Substitutions in a minibinder against a flavodoxin-like domain

A phenylalanine on a target loop sits at the heart of the site, flanked by helices and other loops. The target is a flavodoxin-like domain-containing protein from unclassified Candidatus Epulonipiscium, and the binder is a 90-residue helical miniprotein. Nothing here is measured in a laboratory: all structures and effects are computed.

Target sequence: MSKSVVYVSGTGNTELLAKTIAHELGEDVYCGKPSEEALEADTIFVGFWAQAFSCPPVIKDVLEKLKNKKVFIFATAGYGSTPEFFNPIMDSAVAHLDSSNTVIGTYICQGKVSEKKQEAIKQMDATKYENMKAELDNSLSHPDADDLDKLRKAIVL

Starting binder sequence: MSEPLKKAKELVPEPVDPGHDFLIKMMKDSGIPDDDKKELKELLLLLARAETPEEKKKVLDLLKEFQKEKGINIEGIVKLFEAIVMLQEN

Computed backbone of the complex, before any changes:
Amino acid sequence: MSKSVVYVSGTGNTELLAKTIAHELGEDVYCGKPSEEALEADTIFVGFWAQAFSCPPVIKDVLEKLKNKKVFIFATAGYGSTPEFFNPIMDSAVAHLDSSNTVIGTYICQGKVSEKKQEAIKQMDATKYENMKAELDNSLSHPDADDLDKLRKAIVL
Amino acid sequence: MSEPLKKAKELVPEPVDPGHDFLIKMMKDSGIPDDDKKELKELLLLLARAETPEEKKKVLDLLKEFQKEKGINIEGIVKLFEAIVMLQEN
């Protein structure tokens, strides 16, 4: 059964997950931006960075086009590492899929928030930054090897 | 439904509600009545999903009208929400 990995990535966090998946799936698996040709595969891995507690509009459009596919959804978010924060993002993405599709899995992990972006938040609100600081410091090493191991296990059925 | 929320929904494509009350939890201990928290959540989601700077400004203005209409101070919550949205996008 043919497989494709389609994703959008800004700072490389989501790209790291996408390339890890493609490597695990084997050589000659498409791994790149969404395209009509890539979406012809039987199994589609769809990746995005979190935006507004959901996926970016381009990914919403991809998900809404899919019919009769096996779909795996993966994402990164810079803030939050709990099911309470992650679950709404993934639920929102899944909700865009037509019922003809089968969701074979989902995976989300923390991605790196650059020191430059962390400084910008600190200058906006130093008190709120201090409350977020532990999570933001932790982000600097993510996605890490353990995150990628969990991703590899999540895509093995 | 308040008039600001109705106007905001006409401006911005209707979002899929995430189904989890993270945003309601963010407003815990705010002193905001529960019904107003629900409407504020919807306004914040519409703000985040506004596609143009013009739409975003209009929803921000509607948030100010909501604050005035309800007699509540939401500025801290709006600021925290915008910070979280900025941090997600990595």
């Amino acid at each position: 059964m043919s497989k494709s990995v389609v994703y959008v990535s800004g700072t490389g966090n989501t790209e790291l997950l996408a390339k890890t998946i493609a490597h695990e799936l084997g050589e000659d698996v498409y791994c790149g931006k969404p395209s009509e040709e890539a979406l012809e595969a039987d199994t589609i891995f769809v990746g995005f960075w979190a935006q507004a507690f959901s996926c970016p509009p381009v990914i919403k459009d991809v998900l809404e086009k899919l019919k009769n596919k096996k779909v795996f959804i993966f994402a990164t978010a810079g803030y939050g590492s709990t099911p309470e924060f992650f679950n709404p993002i993934m639920d929102s993405a899944v909700a865009h899929l037509d019922s003809s599709n089968t969701v074979i899995g989902t995976y989300i992990c923390q991605g790196k928030v650059s020191e430059k972006k962390q400084e910008a938040i600190k200058q906006m609100d130093a008190t709120k930054y201090e409350n977020m600081k532990a999570e933001l410091d932790n982000s600097l090493s993510h996605p890490d090897a353990d995150d990628l191991d969990k991703l590899r296990k999540a895509i093995v059925l | 439904m308040s008039e600001p929320l109705k106007k905001a929904k006409e401006l911005v494509p209707e979002p899929v509600d995430p189904g989890h009350d993270f945003l309601i939890k963010m407003m815990k201990d705010s002193g905001i009545p529960d019904d107003d928290k629900k409407e504020l959540k919807e306004l914040l989601l519409l703000l985040a999903r506004a596609e143009t700077p013009e739409e975003k400004k209009k929803v921000l203005d509607l948030l100010k009208e909501f604050q005035k209409e309800k007699g509540i101070n939401i500025e801290g919550i709006v600021k925290l929400f915008e910070a979280i949205v900025m941090l997600q996008e990595n």

Each variant is compared with the baseline, the best design up to that point. Substitutions always refer to the binder.

The first variant combines K79Q and L87Y in helix 5. K79 grazes target D125, while L87 nestles among target Y79, K117, I121, M132 and L136. Predicted affinity falls, and both are dropped. No reliable binding mode emerges. Tyrosine may be too bulky and polar for this largely hydrophobic pocket, though its effect is not isolated.

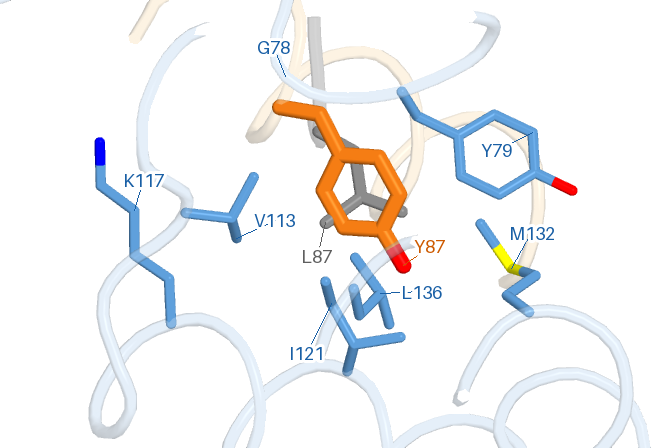
L87Y near target Y79, I121 and M132, with the old side chain gray, the new one orange and target residues blue. Each close-up shows one of several predicted models, with close polar atoms joined by dashes; the text follows the consensus of the predictions, so the two can differ.

Q88H replaces a helix 5 glutamine that lies against target A50, F53 and F85 and hydrogen-bonds to the backbone of A52 and F53. The variant is a poorer predicted binder, so Q88 stays. The complex cannot be modelled with confidence, plausibly because a rigid ring cannot reproduce the amide's hydrogen bonds.

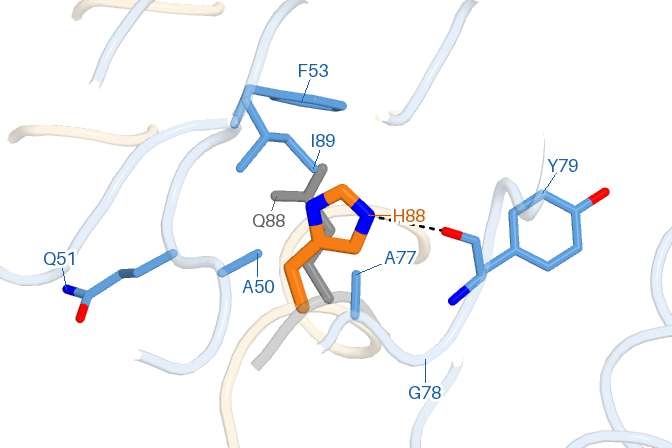
Q88H beside target A50, Q51 and F53.

K79E reverses the charge of the lysine that brushes target D125. Predicted affinity rises, and E79 enters the baseline. It forms a salt bridge with target K128, which apparently outweighs the nearby like charge of D125. Binder N90 also gains contacts with target T76, A77 and G78.

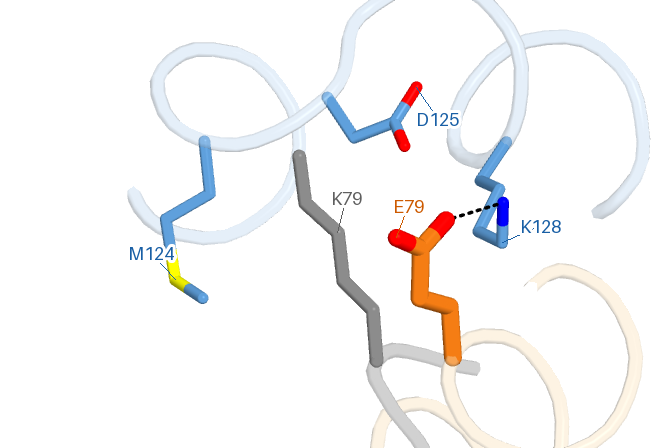
K79E with target M124, D125 and K128.

N90A shortens the terminal residue, which hydrogen-bonds to target T11, N13, T76 and G111 and touches A77 and G78. Predicted affinity is essentially unchanged, and N90 is kept. Alanine bonds to target N13 and T76 through its backbone, suggesting that the main chain does much of the work here.

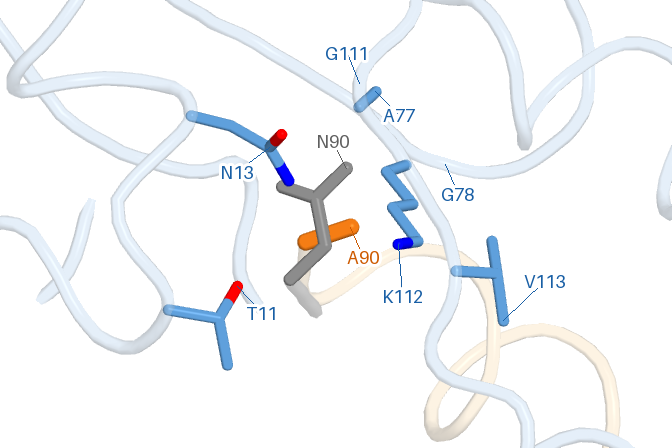
N90A among target T11, N13, G78 and G111.

L87I alters the leucine seated against target Y79, I121, M132 and L136. It comes out far behind in the prediction and is discarded. No dependable placement is found. Since the two side chains match in size and are both hydrophobic, the pocket or the helix probably disfavors branching next to the backbone.

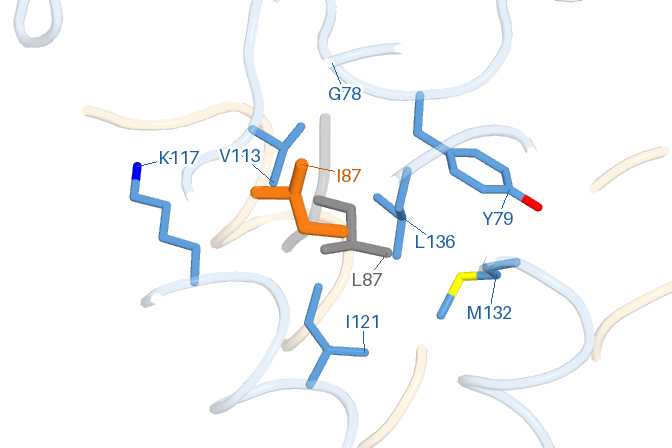
L87I facing target Y79, I121, M132 and L136.

The next variant carries V16I, D17P, L45I and M86F. Loop residue V16 touches target A95 and H96, while D17 and helix 3 residue L45 have no lasting partners. M86 in helix 5 touches target I121 and bonds through its backbone to K117. The set is predicted to stabilize the complex and becomes the baseline. F86 keeps that bond and covers target K117, A120 and I121, P17 meets target S92, and neither isoleucine makes steady contact. Binder R49 trades a hydrogen bond to target A52 for one to S92. Added nonpolar contact may explain the gain, but no substitution can be credited alone.

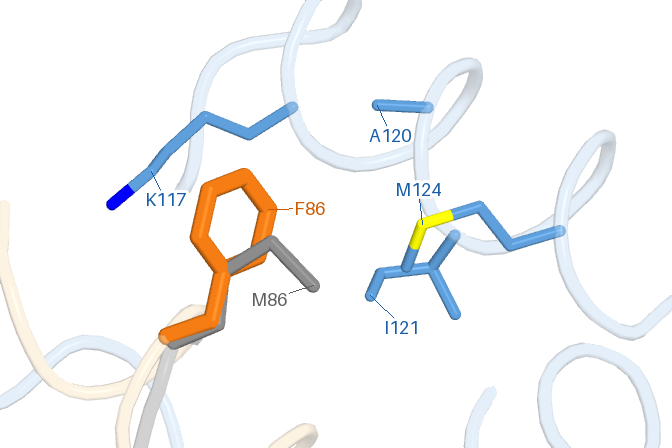
M86F against target K117, A120, I121 and M124.

F86H changes the ring lying across target K117, A120 and I121. The variant comes out behind in the prediction, and F86 remains. Histidine holds on to K117 but loses A120 and I121, suggesting that this helical patch prefers a larger, nonpolar side chain.

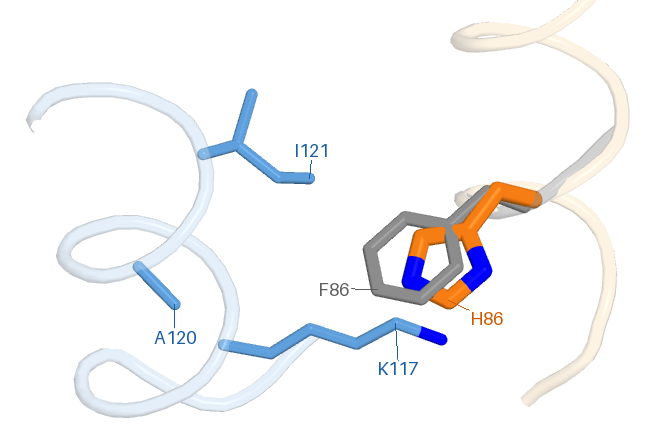
F86H next to target K117, A120 and I121.

H20F replaces a loop histidine resting on target P88. The result is a better predicted binder and is carried forward. Phenylalanine keeps P88 and also reaches target F53, probably burying more hydrophobic surface.

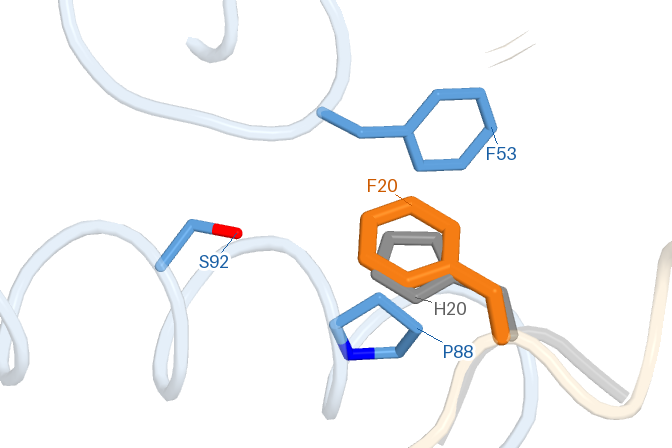
H20F with target F53, P88 and S92.

K25H, E79Y, F86E and N90M are tested together. K25 in helix 2 pairs with target E84, E79 pairs with target K128, F86 covers the target patch around A120, and N90 bonds to target T11, N13 and T76. Predicted affinity falls sharply, and all are rejected. The binder has no trustworthy modelled position. Removing salt bridges and placing a charge on a nonpolar patch could both contribute.

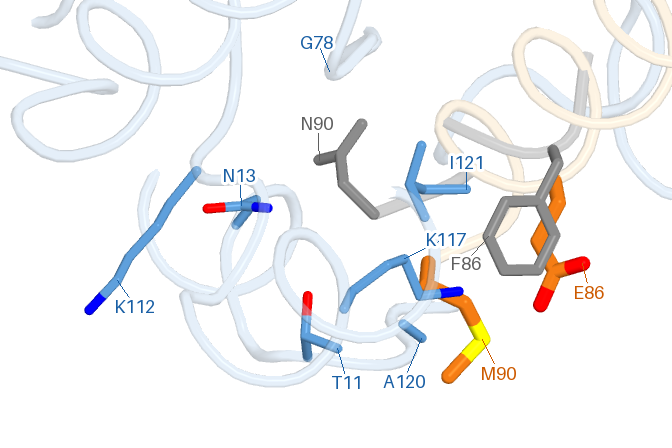
N90M and F86E near target T11, N13, K117, A120 and I121.

Another variant joins F22P, L60K and L80E. F22 in helix 2 touches target F53, E84, F85 and P88, L60 in helix 4 has no regular partner, and L80 in helix 5 skims target K128 and M132. This combination comes out ahead in the prediction and is adopted. P22 retains target E84 and F85, E80 meets target M132, and K60 stays off the interface. Binder P17, F20 and L23 gain target D91, I89 and F53 respectively, while binder K25 loses its salt bridge. The smaller proline may let its neighbors settle closer, though the substitutions are not separated.

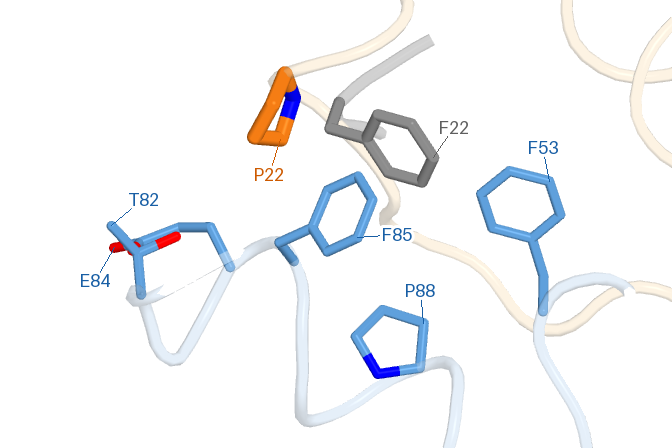
F22P beside target F53, E84, F85 and P88.

E79N and E89A remove two acidic side chains. E79 pairs with target K128, while E89, in the terminal loop, lies along target W49 and Q51 and bonds through its backbone to K117. The pair is predicted to destabilize the complex greatly and is not kept. N79 has no persistent contact, and A89 retains only the backbone bond. Either loss could matter, as could the loosening of binder F20, L23 and I45 from the target.

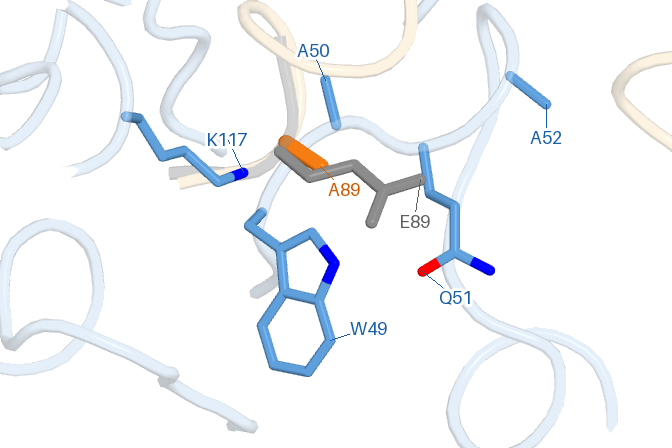
E89A with target W49, Q51 and K117.

I45L reverts a helix 3 residue that now touches target F53. Predicted affinity drops, so I45 stays. Leucine also reaches F53, and although binder R49 loses its packing against target A52, the contacts offer little explanation.

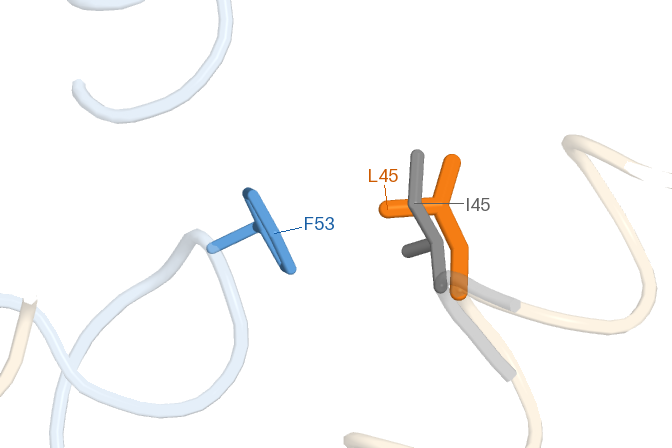
I45L next to target F53.

P18K replaces a loop proline in glancing contact with target P88. The variant is a much poorer predicted binder and is set aside. Lysine touches P88 just as lightly, but binder P17, F20 and L23 lose target D91, I89 and F85 respectively. Proline's rigidity probably helps position this stretch.

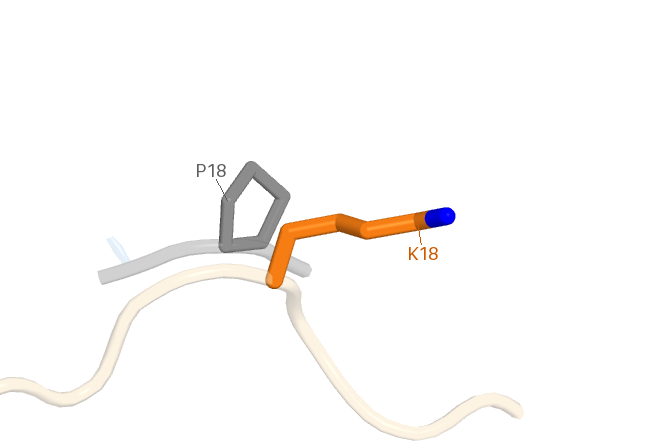
P18K, with no target residue close enough to be drawn.

P17R is paired with N90M. P17 rests on target P88, D91 and S92, while N90 bonds to target N13, T76 and S114 and touches K112 and V113. Predicted affinity falls steeply, and neither is retained. R17 leaves proline's patch and only grazes target D144 and D146. M90 touches more of the target, adding T11, G78 and K117, but loses the S114 bond. Disruption of the loop around position 17 is a plausible, unisolated cause.

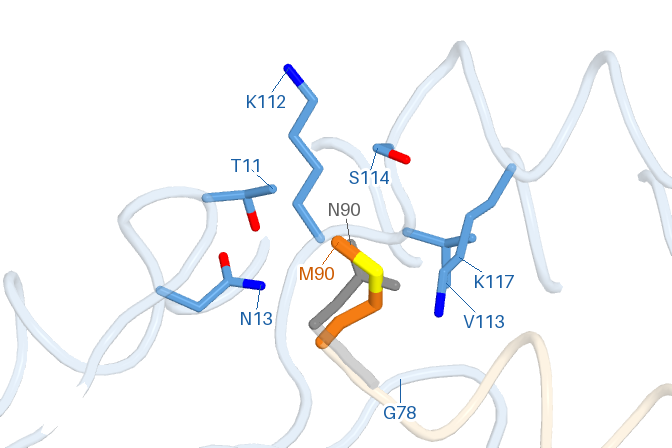
N90M among target T11, N13, K112, V113 and S114.

E51K reverses the charge of a loop residue that just reaches target P57. It comes out far behind in the prediction, leaving E51 in place. Lysine finds no stable partner. That small lost contact hardly explains the result, but repulsion from target K60, close to P57, might.

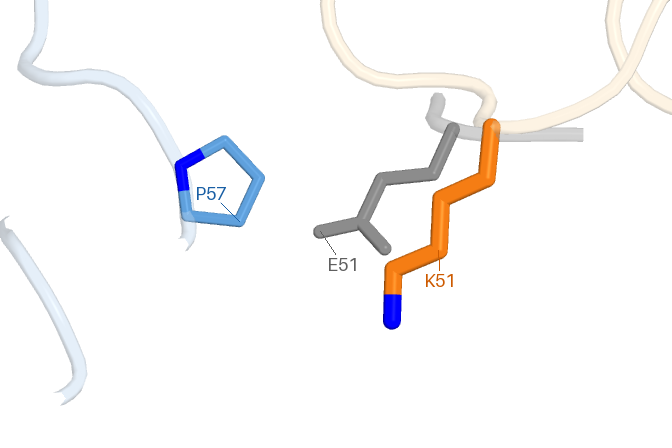
E51K near target P57.

R49S shortens a helix 3 arginine that hydrogen-bonds to target S92 and the backbone of A52 and F53. The substitution is predicted to destabilize the complex strongly and is dropped. Serine appears too short to reach these partners. Binder P17, F20 and L23 also lose contacts, suggesting that arginine braces the surrounding interface.

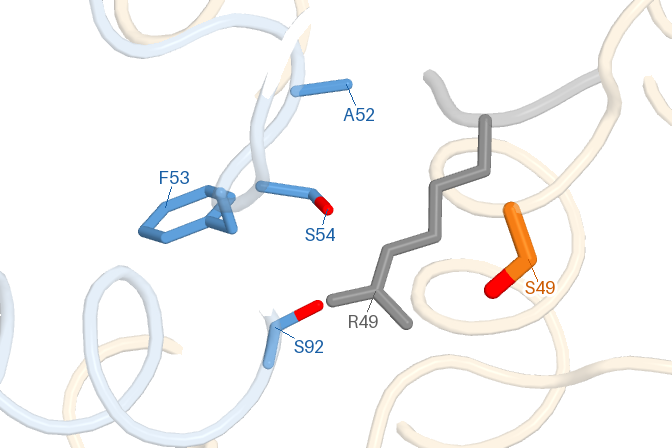
R49S with target A52, F53, S54 and S92.

E42D and A48Y both lie in helix 3. E42 makes no consistent contact, and A48 touches target A52 and F53. The variant is a better predicted binder and becomes the baseline. D42 stays off the interface, and Y48 touches only A52. Elsewhere, binder E14 gains a hydrogen bond to target S54 and binder E51 a salt bridge to target K60. The benefit may therefore be indirect, and neither substitution is isolated.

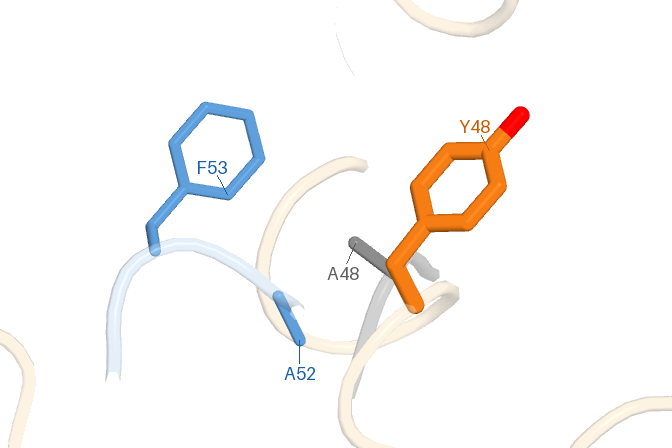
A48Y beside target A52 and F53.

This design is the best overall, with a confidently modelled interface and far higher predicted affinity than the start. It carries V16I, D17P, H20F, F22P, E42D, L45I, A48Y, L60K, K79E, L80E and M86F.

Final binder sequence: MSEPLKKAKELVPEPIPPGFDPLIKMMKDSGIPDDDKKELKDLLILLYRAETPEEKKKVKDLLKEFQKEKGINIEGIVEEFEAIVFLQEN

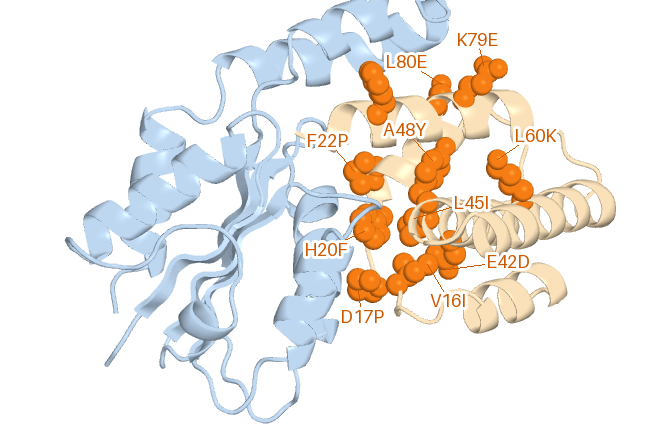
The final complex, with the target pale blue, the binder pale orange and side chains that differ from the start as orange spheres.

The predictions favor a binder that surrounds target F53 with hydrophobic side chains, notably F20 and I45, while binder R49 and Q88 hydrogen-bond to the backbone of the same target loop. They favor leucine at binder position 87 for the pocket around target Y79, I121 and M132, phenylalanine at 86 over target K117 and A120, and proline at 18. Glutamate suits binder positions 51 and 79, near target K60 and K128, although the K128 salt bridge does not persist in the final model. Binder P17, P22 and E89 are supported only by combined variants, and position 90 tolerates alanine. The changes the predictions warn against are isoleucine at 87, histidine at 86 or 88, lysine at 18 or 51, leucine at 45 and shortening R49 to serine.